# Side-chain swaps in a minibinder against a Lachnospiraceae solute-binding protein

The target is a solute-binding protein family 3/N-terminal domain-containing protein from Lachnospiraceae.

Target sequence: MKRTTFSKVITAGLFASFLTASLTGCGGSSVPAASDTAASETTKAPEEAAKEVKTIHAVTGGGPKPYVFVDENNQPTGYDIEVLKAAFDIIPEYDLDIEVTDFSSVFAGLSAGKYQIGVNNFSYNEERSKSYLYSLPYDKVSYVFVYGKDKQPVTSLKDAAGFSFEGGAGVSVTNAIESWNDLNPDAKIDITYTEADTTVTLQHIQDGETDFGIIDGPMYTAYVDEYGFDINKHEIPDEETKLIADNLYAYFLLPKGEEELREVLDEAIIKLKEDGTLKKLSEQFFGGVDQSPEKEKLEAGKTN

Starting binder sequence: GNEEIREAIEFLEEQASIVEAEIKITRAQIKENKGKDPKLNTKLRYALMSLHKIKDELQAMIAELKRMLV

Structure prediction before any mutation:
């Protein structure tokens, strides 16, 4: 594998930089003839065709896989995206357009009314709920312990006493381990802080340099599928997951004022749960695991 | 103008497609080498990580250009 691959990657990087400069020069006249508002056709259109079909603009930050990613045709996909697409397939009043942008721009675009739906596996946050509407949930968060193939299984935090763990300062999983250590001073987990990419920390677990890790369940499956790691997992029980994650569910976001759209979207989410679509999509993207919310969770949200 | 922006988007989408092809080749090499040369597999995984970062940068540039269309 000598080098053709790396040469192409270097060339792509060069062109990317050049094109940024070209954007500054692209202010010339364009001729979008497609935007002429020629008189609408007055042929015998059905009355239903006379009703406007409103385009809803959704926005995503483009990750993380398998929740949100861009496919080989540069189109957004993933569990979150395909759930939203499936919901709009059964909402005849609206067309859906999904835009990928920088994650830091998602909230500003929602607040400015440029986008009507944010799609990014958003957890509930009370402060955020003051500024945004939440849909019903469409995902239940799961976590797994990760450990090497030749290691004793890690099945609980209690069984990880004295084990090494690579964490990130200020990362919620790491904060949960710190809190666990404070409550369990005779059984502390040995935390090393790193800024390393997840690929690197999983390699350390595979190589036995780190005893275990904790990662989102669907992300584990995506990393093993993509990078071919030879590692093991064990699902973290719900009671320990609550120590790690502040919110067990993920939601779509909408700006204030889109209450009607939220209501229609919520009805679609319930239908997708009832007809098995959420389960099917979950199993497709999460390696056979159903992470769709319990029916009782959806019914509780509906009555409010 | 918009025509130059669309041409830039097309070019970047071509570059992203080339990077995607190299991602597929690298993934296949990791699978083929499974259980053989672990040092080579470590190098291939880090190369794959770098390819994903380059793809993400290209996608971010495409997204920015699409925001500039009127």
């Amino acid at each position: 594998m000598k080098r053709t691959t790396f040469s192409k990657v270097i060339t792509a990087g060069l062109f990317a930089s050049f094109l940024t400069a070209s954007l500054t020069g692209c202010g010339g006249s364009s001729v979008p003839a497609a935007s002429d508002t020629a008189a609408s056709e007055t042929t015998k259109a059905p009355e239903e065709a006379a009703k406007e079909v409103k385009t809803i603009h959704a926005v995503t930050g483009g990750g993380p896989k398998p929740y949100v990613f861009v496919d080989e045709n540069n189109q957004p996909t993933g569990y979150d995206i395909e759930v939203l697409k499936a919901a709009f397939d059964i909402i005849p009043e609206y067309d859906l357009d999904i835009e990928v942008t920088d994650f830091s721009s998602v909230f500003a675009g929602l607040s400015a009314g440029k986008y009507q739906i944010g799609v990014n596996n958003f957890s509930y946050n009370e402060e955020r709920s003051k500024s945004y509407l939440y849909s019903l949930p469409y995902d239940k968060v799961s976590y797994v312990f990760v450990y090497g193939k030749d290691k004793q299984p890690v099945t609980s935090l209690k069984d990880a006493a004295g084990f090494s763990f690579e964490g990130g300062a200020g990362v919620s999983v790491t904060n949960a381990i710190e809190s666990w250590n404070d409550l369990n001073p005779d059984a502390k987990i040995d935390i090393t802080y790193t800024e390393a990419d997840t690929t690197v920390t999983l390699q350390h677990i595979q190589d036995g340099e780190t005893d275990f890790g904790i990662i989102d369940g669907p992300m584990y499956t995506a990393y093993v599928d993509e990078y071919g790691f030879d590692i093991n997992k064990h699902e973290i029980p719900d009671e320990e997951t609550k120590l790690i994650a502040d919110n067990l569910y993920a939601y779509f976001l909408l700006p204030k004022g889109e209450e009607e759209l939220r209501e229609v979207l919520d009805e679609a989410i319930i239908k997708l749960k009832e007809d098995g679509t959420l389960k099917k999509l979950s199993e497709q993207f999460f390696g056979g695991v159903d992470q769709s919310p319990e029916k009782e969770k959806l019914e509780a949200g509906k009555t409010n | 103008g918009n025509e130059e922006i669309r041409e830039a988007i097309e070019f970047l989408e071509e570059q992203a497609s080339i990077v995607e092809a190299e991602i597929k080749i690298t993934r296949a090499q990791i699978k083929e080498n499974k259980g053989k040369d672990p040092k080579l597999n470590t190098k291939l995984r880090y190369a794959l990580m770098s390819l994903h970062k380059i793809k993400d940068e290209l996608q971010a540039m495409i997204a920015e250009l699409k925001r500039m269309l009127v």

Every structure and effect described here comes from computational prediction, and none has been measured.

## Trial 1: Position 47

Swapping the binder's alanine 47 to lysine is predicted to strengthen binding. Neither side chain makes a lasting target contact from this spot in helix 2, so contacts do not explain the gain, although the binder shifts on the target. This variant becomes the parent sequence, the baseline for further swaps.

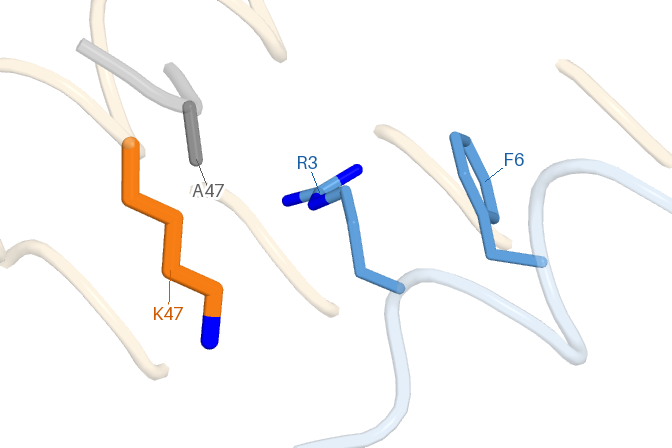
Alanine 47 (gray) to lysine (orange), with target Arg3 and Phe6 in blue. Only one of the repeated predictions is pictured each time, with dashes for its possible hydrogen bonds; the text counts only contacts that most of the models share.

## Trial 2: Position 1

Glycine 1 to threonine, at the binder's N-terminus, is predicted to be harmless but no help. The binder moves, yet neither residue settles against the target. The parent sequence keeps glycine.

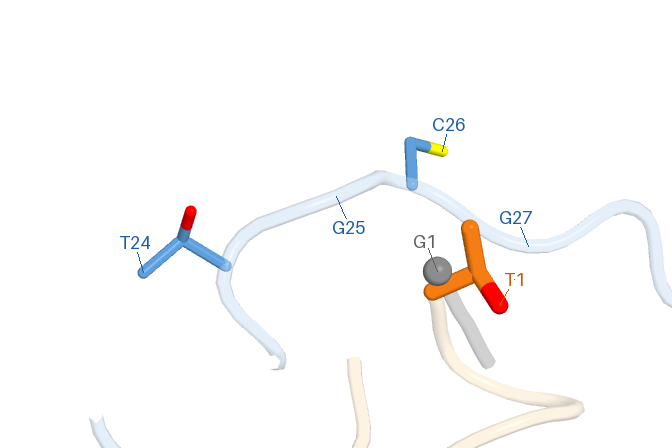
Glycine 1 to threonine, with target Thr24, Gly25, Cys26 and Gly27.

## Trial 3: Position 47

Changing the binder's lysine 47 to aspartate is predicted to weaken binding. Lysine has no stable partner to lose, but with aspartate the binder cannot be placed reliably. Positive charge may suit the target's acidic binding site better, even from a distance. Lysine stays.

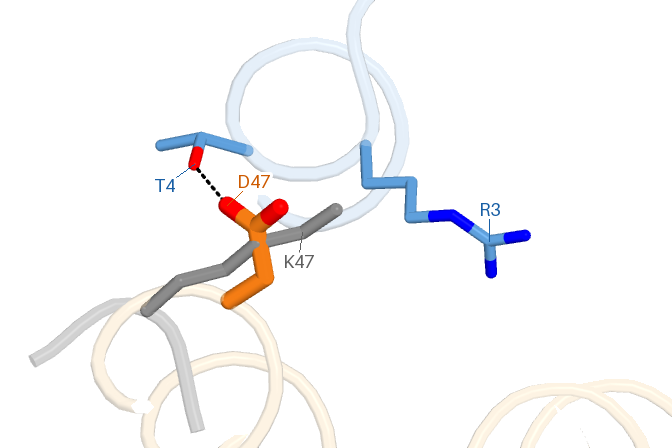
Lysine 47 to aspartate, with target Arg3 and Thr4.

## Trial 4: Positions 30 and 55

Together, isoleucine 30 to serine and lysine 55 to tryptophan are predicted to be very harmful. In the parent sequence, Ile30 in helix 1 grazes target Tyr227 and Gly228, while Lys55 in helix 2 just reaches target Val70. The variant's placement is uncertain. Either lost hydrophobic surface or added bulk could be responsible, and both swaps are dropped.

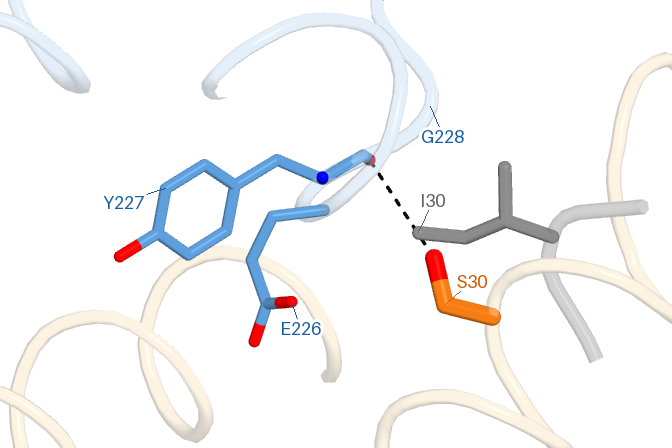
Isoleucine 30 to serine, with target Glu226, Tyr227 and Gly228.

## Trial 5: Positions 2 and 61

Pairing asparagine 2 to isoleucine with methionine 61 to arginine is predicted to weaken binding. Binder position 2, in helix 1, has no persistent contact either way. In helix 2, Arg61 brushes target Leu23 as the binder shifts, whereas methionine has no regular partner. So small a difference does not explain the loss, and neither swap is kept.

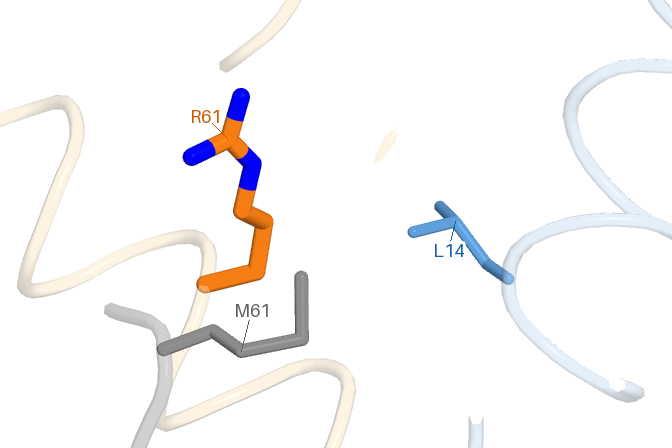
Methionine 61 to arginine, with target Leu14.

## Trial 6: Positions 30 and 42

Isoleucine 30 to tryptophan, combined with threonine 42 to glutamine, is predicted to weaken binding sharply. The binder's Thr42, in helix 2, rests against target Gln203 and hydrogen-bonds to it, while its Ile30 skims target Tyr227 and Gly228. The variant has no dependable docking. Both replacements are larger and might crowd the interface, but their effects cannot be separated. The parent sequence stands.

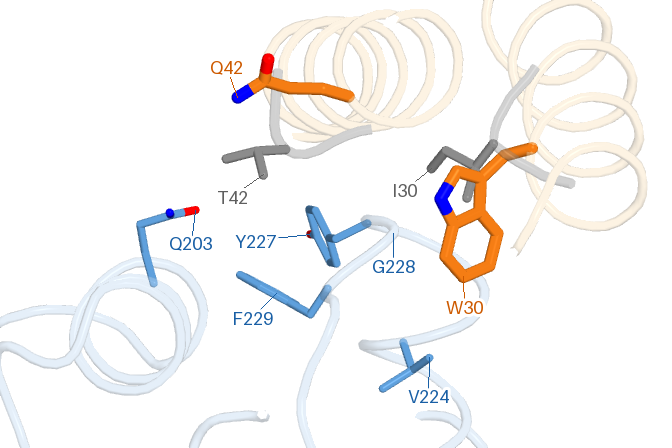
Isoleucine 30 to tryptophan and threonine 42 to glutamine, with target Gln203, Val224, Tyr227, Gly228 and Phe229.

## Trial 7: Position 63

Swapping alanine 63 to arginine, late in helix 2, is predicted to strengthen binding greatly. Alanine scarcely reaches target Val100, whereas arginine lies against target Val100 and Asn74 and hydrogen-bonds to the latter. As the binder resettles, its Gln59 gains hydrogen bonds to target Asn74 and the Asp71 backbone. A long side chain with a polar tip appears to span a gap that alanine leaves open. Arg63 joins the parent sequence.

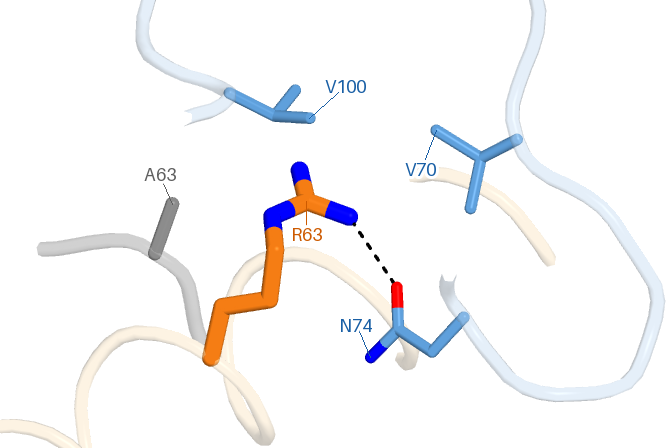
Alanine 63 to arginine, with target Val70, Asn74 and Val100.

## Trial 8: Position 49

Methionine 49 to glycine, in helix 2, is predicted to be very harmful. Methionine nestles against target Asp197, Thr199 and Val200, while glycine only grazes target Tyr227. The binder shifts, and its Gln59 loses the hydrogen bond to the target's Asp71 backbone. Removing the side chain probably leaves a cavity and may loosen the helix. Methionine is retained.

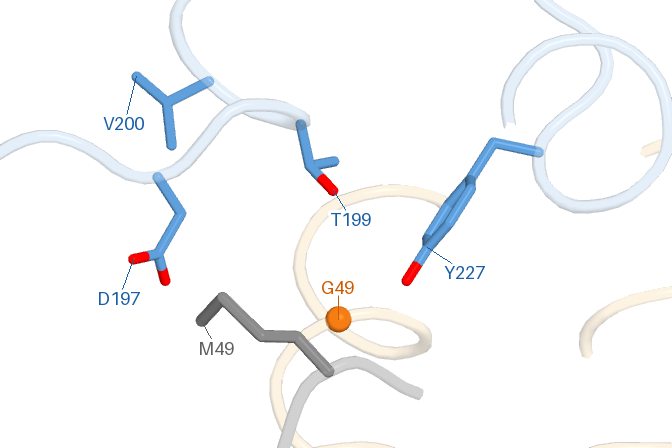
Methionine 49 to glycine, with target Asp197, Thr199, Val200 and Tyr227.

## Trial 9: Position 59

Changing glutamine 59 to valine, also in helix 2, is predicted to weaken binding. Glutamine hydrogen-bonds to the target's Asp71 backbone and, through its own backbone, to target Asn74. Short, nonpolar valine holds no contact. In the shifted complex, binder Arg63 lets go of target Asn74 and binder Glu20 leaves target Glu72, suggesting that glutamine helps position this whole region. It stays.

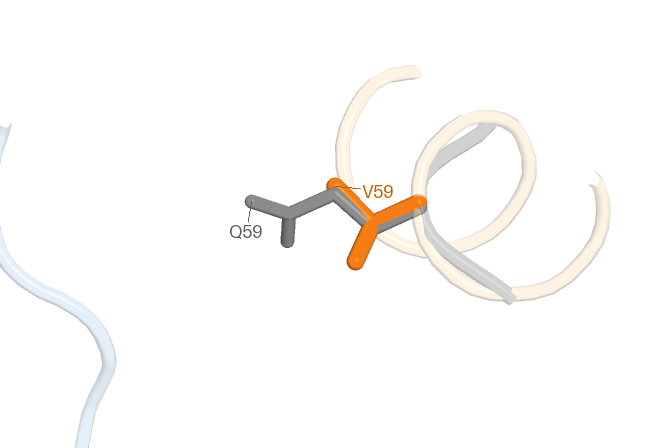
Glutamine 59 to valine, with the old binder overlaid on the new placement and no target residue near enough to draw.

## Trial 10: Position 46

The swap of tyrosine 46 to leucine is predicted to weaken binding substantially. From helix 2, tyrosine presses against target Val200 and Gln203, but leucine keeps only a glancing touch on Val200. The broad ring seems to cover surface that a smaller hydrophobic group cannot. The parent sequence keeps tyrosine.

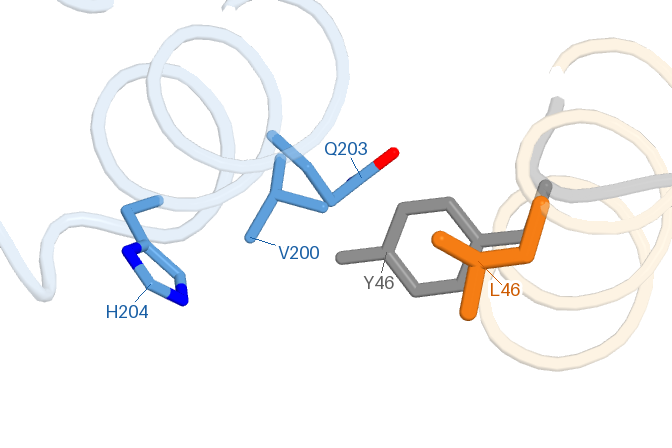
Tyrosine 46 to leucine, with target Val200, Gln203 and His204.

## Trial 11: Position 45

Arginine 45 to isoleucine, in helix 2, is predicted to leave binding about unchanged. Arginine hydrogen-bonds to target Gln203 and the backbone of Tyr227 and Gly228, and leans on Tyr227 and Phe229. Isoleucine retains only Phe229.

Elsewhere, binder Lys24 loses its salt bridge to target Glu72 and binder Tyr46 leaves target Val200, while binder Arg27 gains a hydrogen bond to the target's Glu226 backbone. The shifted fit may offset the losses. The swap is not adopted in this trial.

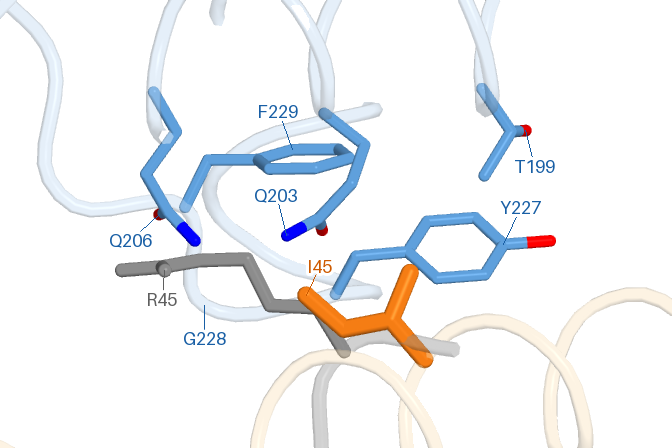
Arginine 45 to isoleucine, with target Thr199, Gln203, Gln206, Tyr227, Gly228 and Phe229.

## Trial 12: Positions 45 and 57

Combining arginine 45 to isoleucine with glutamate 57 to phenylalanine is predicted to be helpful. Binder Ile45 again touches only target Phe229. Binder Arg27 and Asn41 gain hydrogen bonds to the target's Glu226 backbone and Gln206, respectively, and binder Met49 reaches target Tyr227. The binder's Glu20 and Lys24 both release target Glu72.

Since isoleucine alone is neutral, Phe57 seems to make the difference, by itself or in concert with it. How is unclear, because neither residue at this helix 2 position holds a target contact. Both swaps enter the parent sequence.

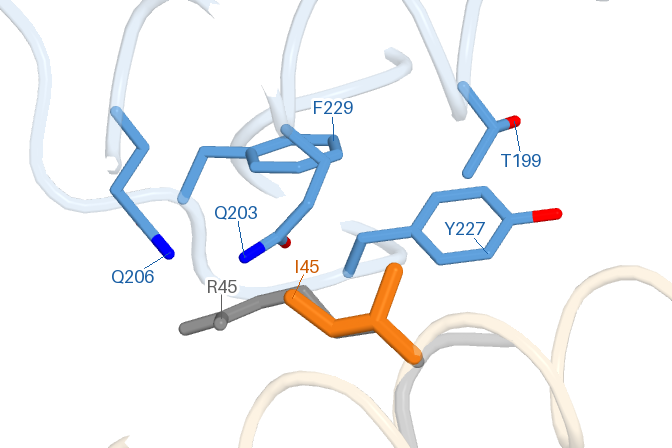
Arginine 45 to isoleucine, with the old binder overlaid on the new placement, and target Thr199, Gln203, Gln206, Tyr227 and Phe229.

## Trial 13: Position 45

Isoleucine 45 to leucine is predicted to be very harmful. Leucine touches target Gln203 and Tyr227 as well as Phe229, and binder His52 also gains Tyr227. However, binder Asn41 loses its hydrogen bond to target Gln206, and binder Tyr46 comes off target Gln203. Leucine's different branching may push these neighbors out of register, so added contacts need not mean a better fit. Isoleucine remains.

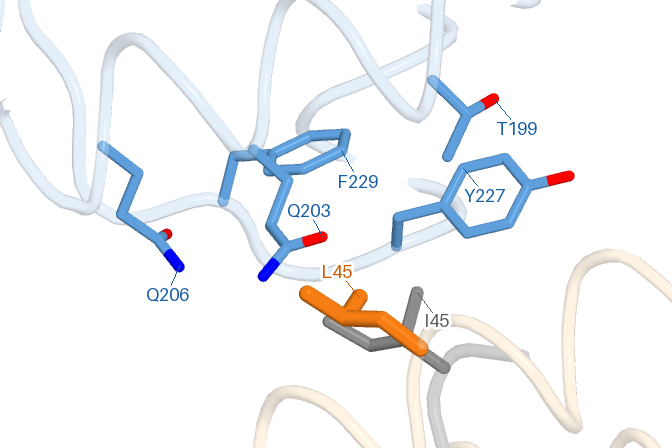
Isoleucine 45 to leucine, with target Thr199, Gln203, Gln206, Tyr227 and Phe229.

## Trial 14: Position 64

Swapping glutamate 64 to tryptophan is predicted to be neutral. Although the binder shifts, neither side chain engages the target consistently from this late position in helix 2, which may be why such different chemistry is tolerated. The parent sequence is unchanged.

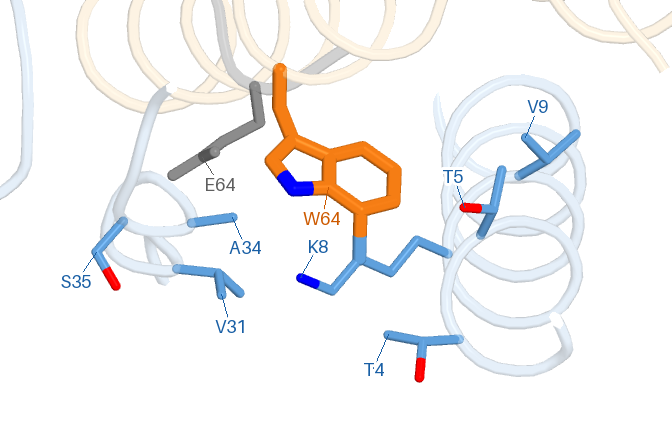
Glutamate 64 to tryptophan, with target residues including Thr5, Lys8, Val9 and Val31.

## Trial 15: Positions 57 and 62

Phenylalanine 57 to tyrosine and isoleucine 62 to methionine, both in helix 2, are together predicted to be harmless, with no gain. Binder position 57 stays aromatic and without a fixed partner, and either residue at 62 merely brushes target Asn74. Neither swap is carried forward.

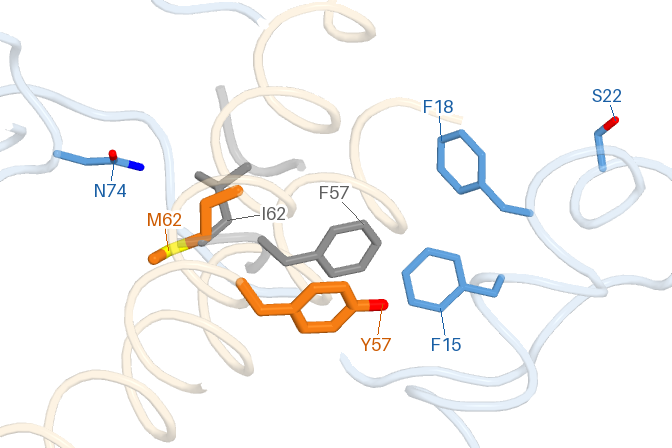
Phenylalanine 57 to tyrosine and isoleucine 62 to methionine, with target Phe15, Phe18, Ser22 and Asn74.

## Trial 16: Position 49

Changing methionine 49 to isoleucine is predicted to weaken binding greatly. Isoleucine keeps target Thr199 and Tyr227 but loses Asp197 and Val200, and binder Thr42 no longer rests on target Gln203. New contacts from binder Gln15 and His52 to target Leu14 and Tyr227, respectively, do not compensate. Given that glycine also fares poorly, methionine's long, flexible reach probably matters. It is kept.

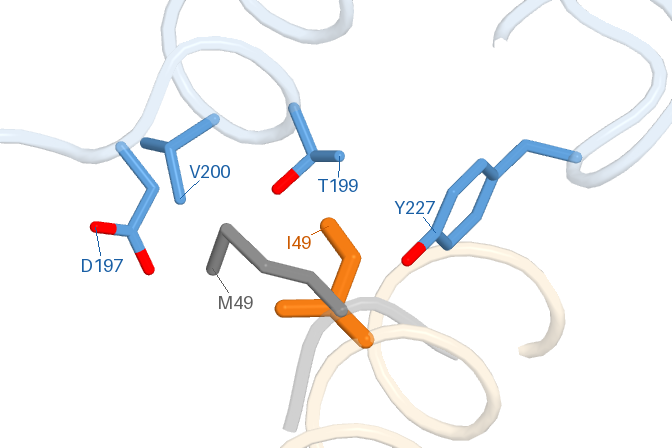
Methionine 49 to isoleucine, with target Asp197, Thr199, Val200 and Tyr227.

## What the predictions favor

The best design is that of trial 12, predicted to bind far more strongly than the start. It carries Ile45, Lys47, Phe57 and Arg63.

Final binder sequence: GNEEIREAIEFLEEQASIVEAEIKITRAQIKENKGKDPKLNTKLIYKLMSLHKIKDFLQAMIRELKRMLV

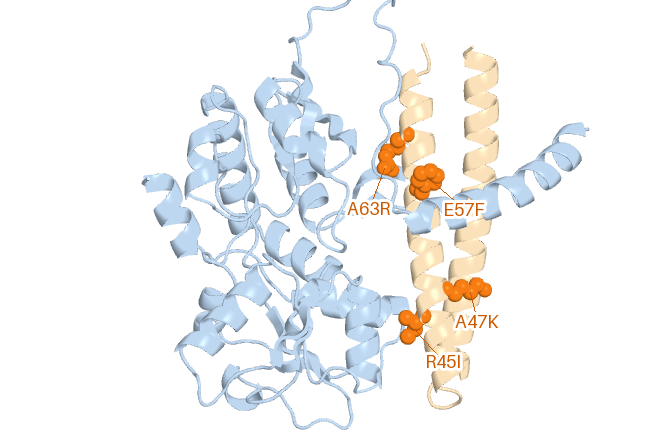
The final complex, with the target pale blue, the binder pale orange and side chains that differ from the start as orange spheres.

The predictions favor an interface carried mainly by helix 2. At its core are a long, flexible Met49 against target Asp197, Thr199, Val200 and Tyr227, an aromatic Tyr46 over target Val200 and Gln203, and Ile45 on target Phe229. Further along, they favor polar side chains with reach: binder Gln59 and Arg63, around target Asn74.

In the modelled complex, binder Arg27, Lys53 and Arg67 form salt bridges with target Glu226, Asp197 and Glu99, while binder Asn41, Thr42 and His52 hydrogen-bond to target Gln206, Gln203 and Glu226, each in that order. None of these is tested alone. Binder Lys47, and Phe57 alongside Ile45, are favored without lasting target contacts.

The predictions argue against shortening the binder's side chains at 46, 49 or 59, and against leucine at 45 or aspartate at 47. They also disfavor the paired swaps tried at 30 and 55, 30 and 42, and 2 and 61, without singling out either member of a pair.